The binder covers an arginine-rich patch of strands and loops on the bacterial UPF0235 protein trd_0618.

Target sequence: MTFAPIDRAGPAVEFWVQVQPRAPRAEVAGSRRDALLVRVTAPPRDGEANEAVLRLLAETLHLPRGSIRIIAGTAQRRKRIRIDGLTSKELLERLAPILHRS

Starting binder: SFEQALRDAFDELMDEFFENNDSASEGAEDDVEDRFHDAQVAIAKELGIPYEEYADVITRVTDDVLDRFYDAVDEYYA

The target's strands supply Gln20, Arg32 and Arg39, and its loops present Arg22, Pro24, Arg25, Arg33 and Arg77. Binder helix 2 meets target Arg22, Arg33 and Arg77, while helix 3 runs from target Pro24 and Arg25 past Arg39 to Arg32 and Arg33. All structures and effects on binding here are computed from a modelled interface, and none is measured. Each candidate is compared with the template, the best design so far.

## Candidate 1: Asp56→Tyr

Asp56→Tyr, in helix 3, gives a far poorer predicted binder. The aspartate forms a salt bridge with target Arg25, and with a bulky, neutral tyrosine there the binder cannot be placed reliably. Lost charge pairing is a plausible cause.

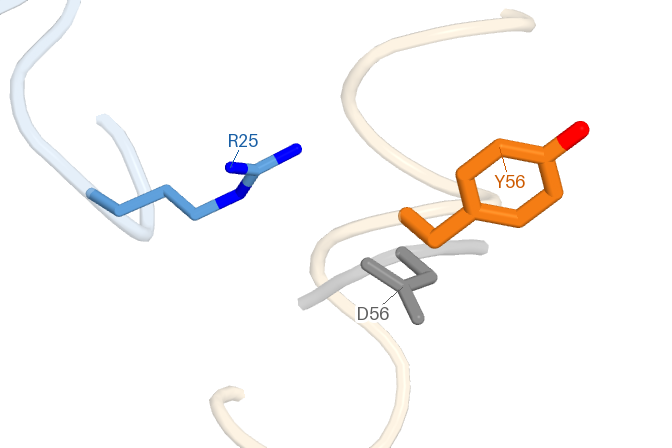
Asp56→Tyr beside target Arg25, with the old side chain gray, the new one orange and the target blue. Here and below, any dashes link polar atoms that lie close in one sampled model; only those that persist from model to model count as bonds in the text.

## Candidate 2: Tyr76→Arg

With Tyr76→Arg, near the end of helix 3, the design is a better predicted binder and becomes the template. Neither side chain holds a lasting contact with the target, so the contacts leave the gain unexplained.

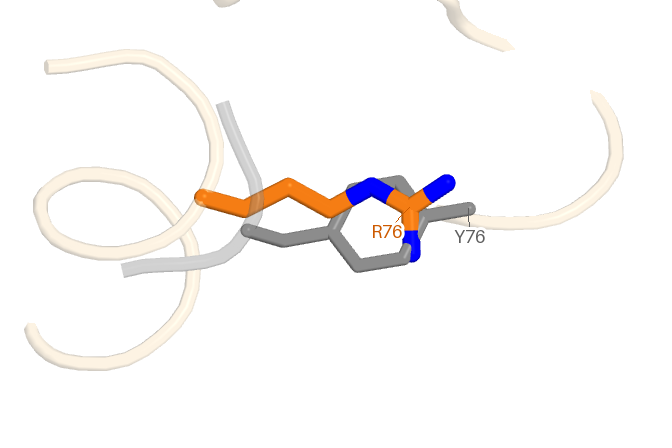
Tyr76→Arg, with no target residue near enough to draw.

## Candidate 3: Asp30→Glu

Asp30→Glu, in helix 2, makes a poorer predicted binder. Both acids lie against target Arg77 and pair with its charge, so the contacts do not show why the extra methylene hurts.

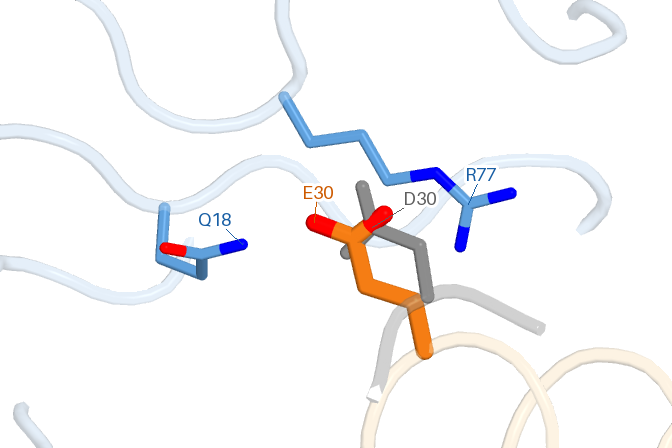
Asp30→Glu with target Gln18 and Arg77.

## Candidate 4: Leu66→Ile

The Leu66→Ile candidate is a much poorer predicted binder. From helix 3, leucine rests against target Arg32, whereas isoleucine only grazes target Gln20. Branching closer to the backbone may leave it the wrong shape to reach the arginine.

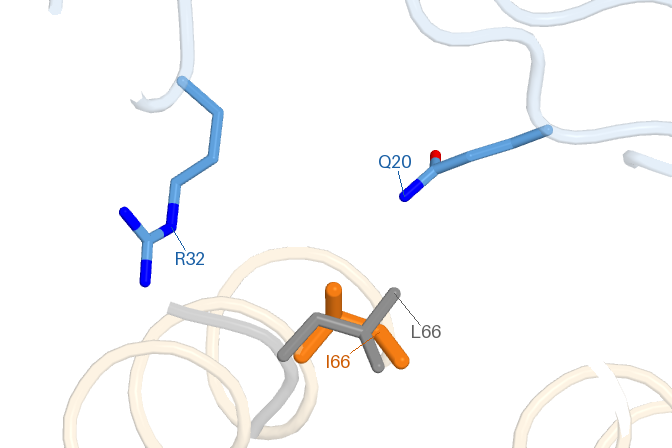
Leu66→Ile with target Gln20 and Arg32.

## Candidate 5: Leu66→Trp

Leu66→Trp yields a comparable predicted binder, and the template keeps leucine. Tryptophan preserves the packing against target Arg32. Elsewhere, binder Tyr51 gains a hydrogen bond to the backbone of target Pro24, and binder Tyr54 settles against that proline. Meanwhile, target Arg22 loses a backbone hydrogen bond from binder His37 and a salt bridge from binder Asp38. The gains and losses may cancel.

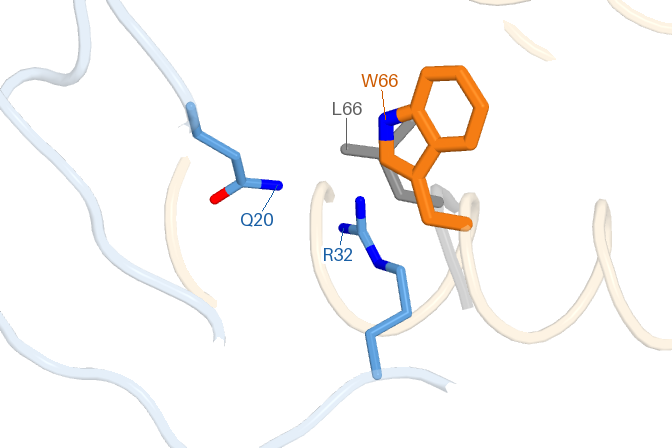
Leu66→Trp with target Gln20 and Arg32.

## Candidate 6: Leu66→Arg

A far poorer predicted binder results from Leu66→Arg. No convincing bound arrangement emerges, probably because a positive charge now faces target Arg32 where leucine offered a nonpolar surface.

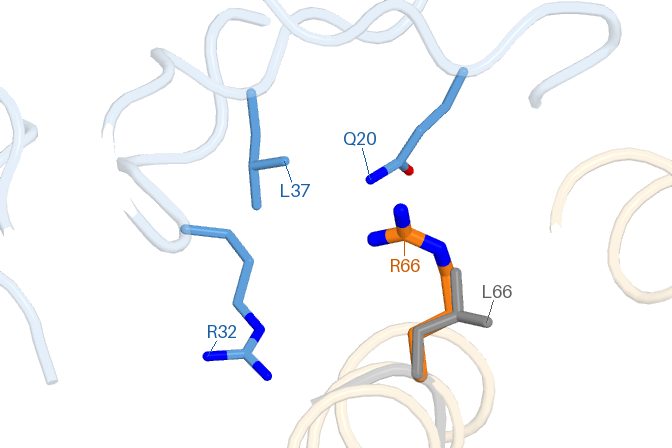
Leu66→Arg with target Gln20, Arg32 and Leu37.

## Candidate 7: Tyr51→Phe/Ile58→Ser

Together, Tyr51→Phe/Ile58→Ser in helix 3 make a better predicted binder, and both are carried forward. Phenylalanine keeps tyrosine's contact with target Pro24. The small serine only brushes that proline, where isoleucine lay against it, and binder Tyr54 now packs there, perhaps using the freed space.

The gain comes despite losing binder Asp30's salt bridge to target Arg77 and binder His37's hydrogen bond to the backbone of target Arg22. Neither change can be credited alone.

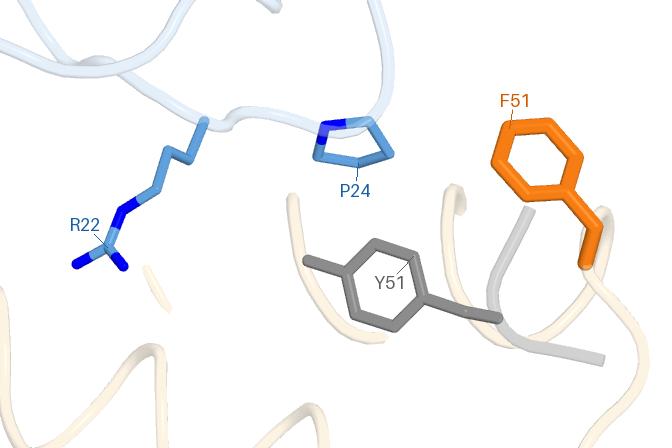
Tyr51→Phe with target Arg22 and Pro24.

## Candidate 8: His37→Tyr

His37→Tyr, in helix 2, leaves a much poorer predicted binder. Tyrosine still lies against target Arg22 and also reaches target Ala23. Binder Asp30 recovers its salt bridge with target Arg77, but binder Asp34 loses its own with target Arg22. On this template, the larger ring may disturb that pairing.

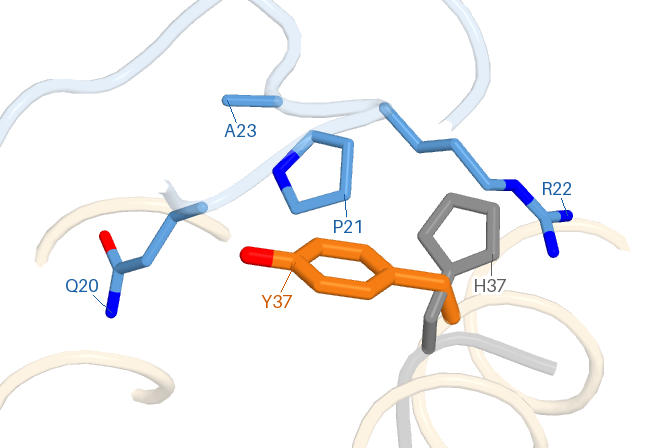
His37→Tyr with target Gln20, Pro21, Arg22 and Ala23.

## Candidate 9: Ala55→Trp/Asp63→Trp

The helix 3 pair Ala55→Trp/Asp63→Trp produces a far poorer predicted binder. In the template, the alanine sits against target Pro24 and Arg25, and the aspartate bridges target Arg32 and Arg39. With two tryptophans, the binder's placement becomes uncertain. Crowding, lost charge or both could be responsible.

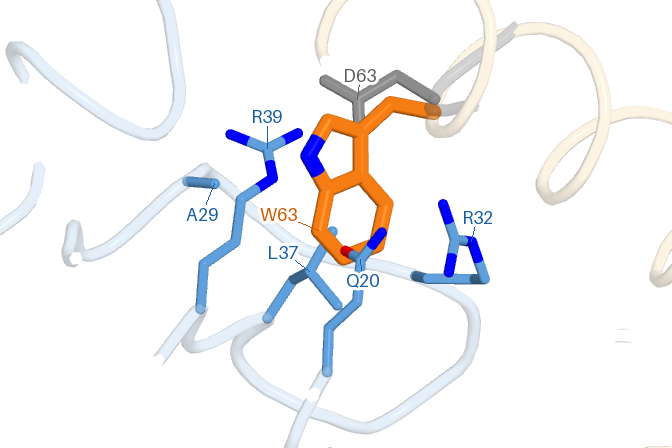
Asp63→Trp, laid onto the earlier design's pose, near target Gln20, Arg32 and Arg39.

## Candidate 10: Phe51→Met

With Phe51→Met, the design is a poorer predicted binder. Methionine does not maintain the ring's contact with target Pro24, and binder Ala55 loses touch with target Arg25. A flat aromatic face probably suits the proline better than a flexible chain does.

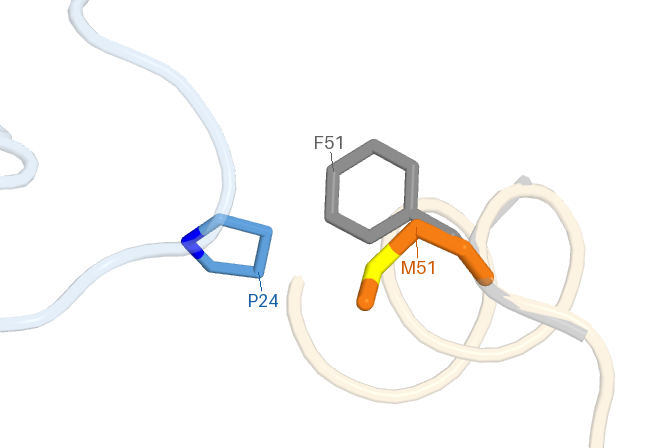
Phe51→Met beside target Pro24.

## Candidate 11: Leu66→Trp

Leu66→Trp, now on the template carrying Phe51 and Ser58, gives a better predicted binder and is kept. Like leucine, tryptophan lies against target Arg32, but its broad indole may offer more surface and a cation–π interaction. Binder Asp67 loses its salt bridge to that arginine, while binder Asp30 regains one to target Arg77. The same change was neutral in candidate 5, so its value appears to depend on the rest of the binder.

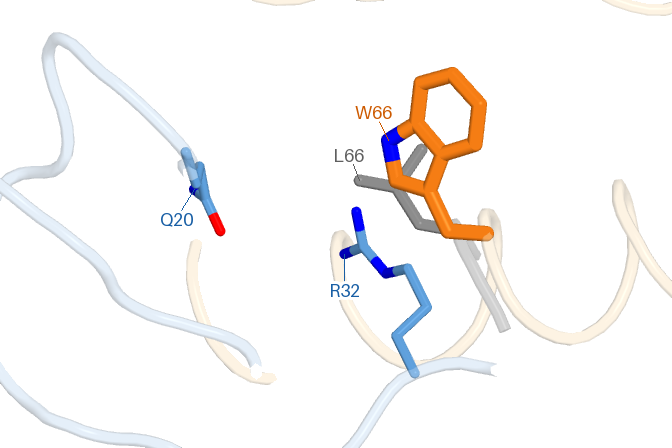
Leu66→Trp beside target Gln20 and Arg32.

## Candidate 12: Asp56→Ala

Asp56→Ala makes a far poorer predicted binder. The carboxylate that pairs with target Arg25 is gone, and no dependable complex is predicted. Since small alanine fares as badly as large tyrosine, the missing acid is a likelier explanation than bulk.

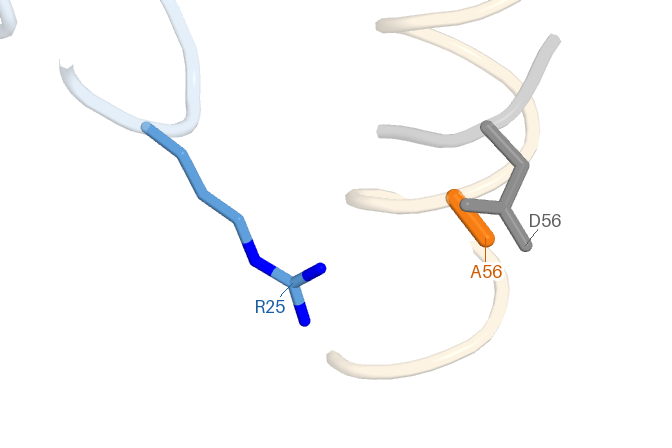
Asp56→Ala beside target Arg25.

## Candidate 13: His37→Tyr

On the Trp66 template, His37→Tyr is about as good a predicted binder, and histidine stays. Either ring rests against target Arg22. This time no salt bridge is lost elsewhere, which fits the idea that the earlier penalty involved binder Asp34.

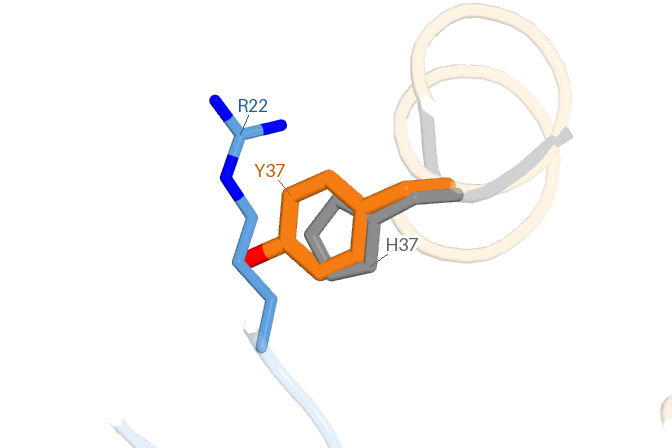
His37→Tyr beside target Arg22.

## Candidate 14: Phe51→Trp/Tyr54→His

Combining Phe51→Trp/Tyr54→His gives a much poorer predicted binder. Tryptophan stays on target Pro24, but histidine gives up tyrosine's contact there, and binder Glu52 loses its salt bridge to target Arg25. New contacts from binder Thr59 to target Pro24 and Arg39 apparently do not compensate. The effects of the two changes cannot be separated.

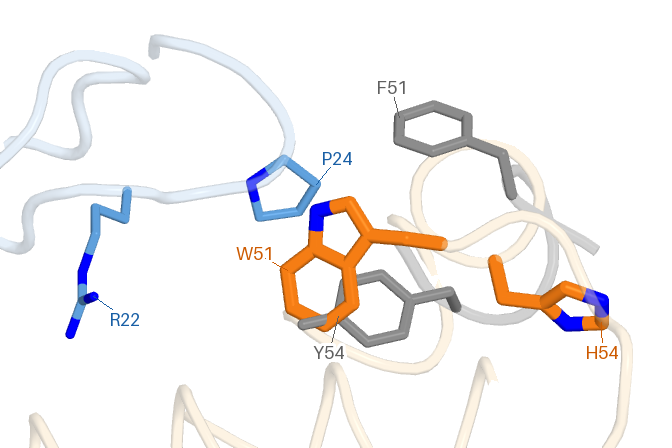
Phe51→Trp/Tyr54→His with target Arg22 and Pro24.

## Candidate 15: Tyr70→Phe

The Tyr70→Phe candidate, changed in helix 3, is a far poorer predicted binder. Tyrosine lies across target Arg32 and Arg33, whereas phenylalanine meets target Gln18 and Arg32. Binder Glu33 also gains packing against target Arg77. The hydroxyl may help hold the ring near target Arg33, although no specific hydrogen bond is evident.

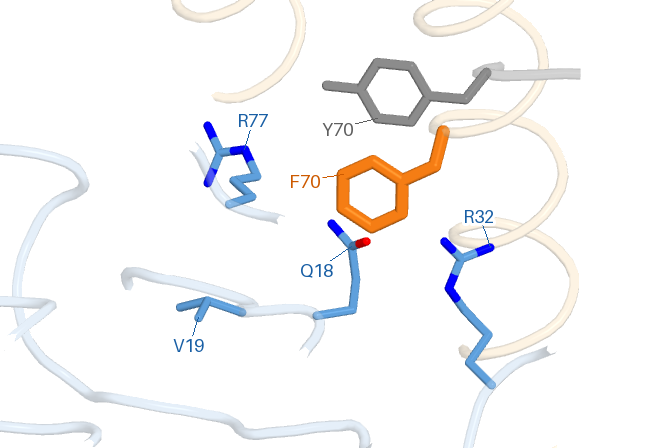
Tyr70→Phe, with the old binder laid onto the new pose, near target Gln18, Val19, Arg32 and Arg77.

## Candidate 16: Asp63→Glu

Asp63→Glu yields a much poorer predicted binder. Aspartate pairs with target Arg39, but the glutamate version finds no well-defined position on the target. Charge is unchanged, which suggests that side-chain length matters here.

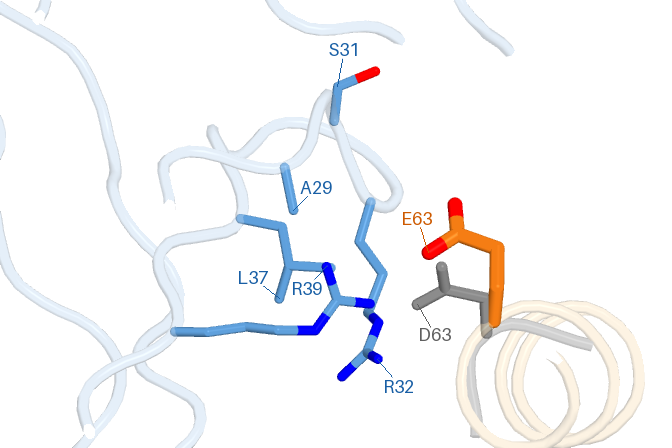
Asp63→Glu, laid onto the earlier design's pose, near target Arg32, Leu37 and Arg39.

## Candidate 17: Thr62→Asp

Thr62→Asp, in helix 3, is a poorer predicted binder. Threonine only skims target Gln20 and Arg32, while aspartate hydrogen-bonds to that glutamine and forms salt bridges with target Arg32 and Arg39. These added contacts do not explain the decline, though burying another charge beside binder Asp63 might cost more than it returns.

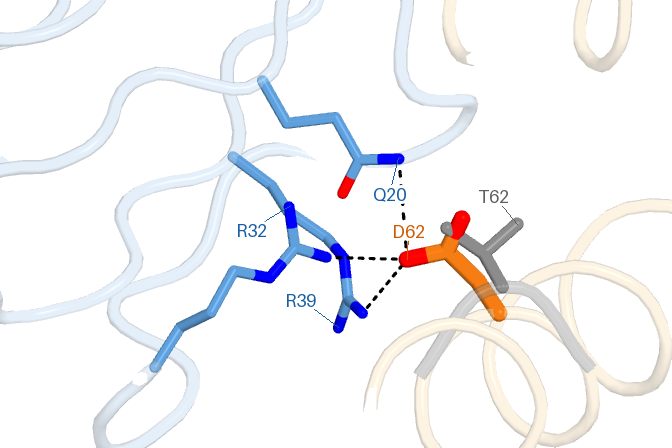
Thr62→Asp with target Gln20, Arg32 and Arg39.

## Candidate 18: Glu33→Arg

Glu33→Arg, in binder helix 2, produces a far poorer predicted binder. The glutamate forms a salt bridge with target Arg77, and after the charge reversal the binder has no trustworthy placement. Repulsion between the arginines is the likely reason.

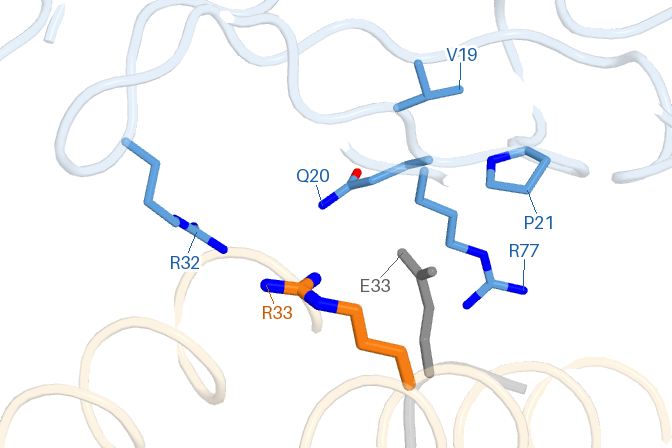
Binder Glu33→Arg with target Gln20, Arg32 and Arg77.

## Candidate 19: Tyr70→Glu

With Tyr70→Glu, the design is a much poorer predicted binder. Glutamate touches target Arg33 but leaves target Arg32, while binder Thr59 picks up contact with target Arg39. Both replacements of Tyr70 keep only one of the two arginines, so spanning the pair may be what counts.

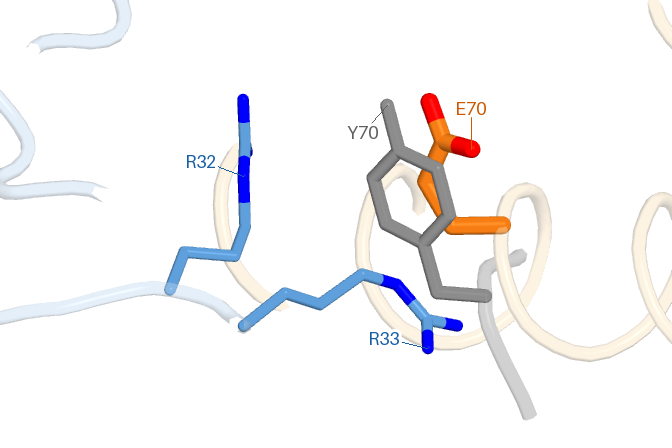
Tyr70→Glu with target Arg32 and Arg33.

## The final design

Candidate 11 is the best overall. It carries Tyr51→Phe/Ile58→Ser/Leu66→Trp/Tyr76→Arg and is a far better predicted binder than the start, with a confidently modelled interface.

Final sequence: SFEQALRDAFDELMDEFFENNDSASEGAEDDVEDRFHDAQVAIAKELGIPFEEYADVSTRVTDDVWDRFYDAVDERYA

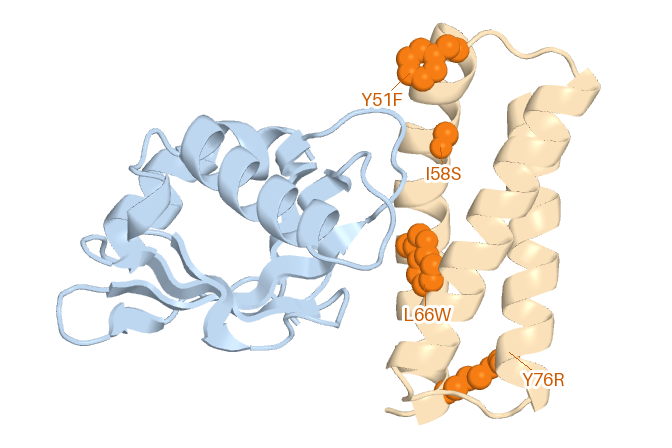
The final complex, with the target pale blue, the binder pale orange and side chains that differ from the start as orange spheres.

## What this target wants

The predictions favor well-placed acids facing the target's arginines. On helix 2, Asp30, Glu33 and Asp34 converge on target Arg77, with Asp34 also reaching target Arg22. On helix 3, Glu52 and Asp56 pair with target Arg25, Asp63 with target Arg39, and Asp74 with target Arg33.

Among these charges they favor rings: Phe51 and Tyr54 on target Pro24, alongside the small Ala55 and Ser58; Trp66, in that setting, on target Arg32; and Tyr70 across target Arg32 and Arg33. Binder His37 suffices against target Arg22, where tyrosine is neutral at best.

In the binder, the predictions argue against removing the acid at 56, lengthening it at 30 or 63, putting arginine at 33 or 66, and using isoleucine at 66 or methionine at 51. Even on this positive surface, extra acids at 62 or 70 weaken predicted binding, as does dropping the hydroxyl of Tyr70.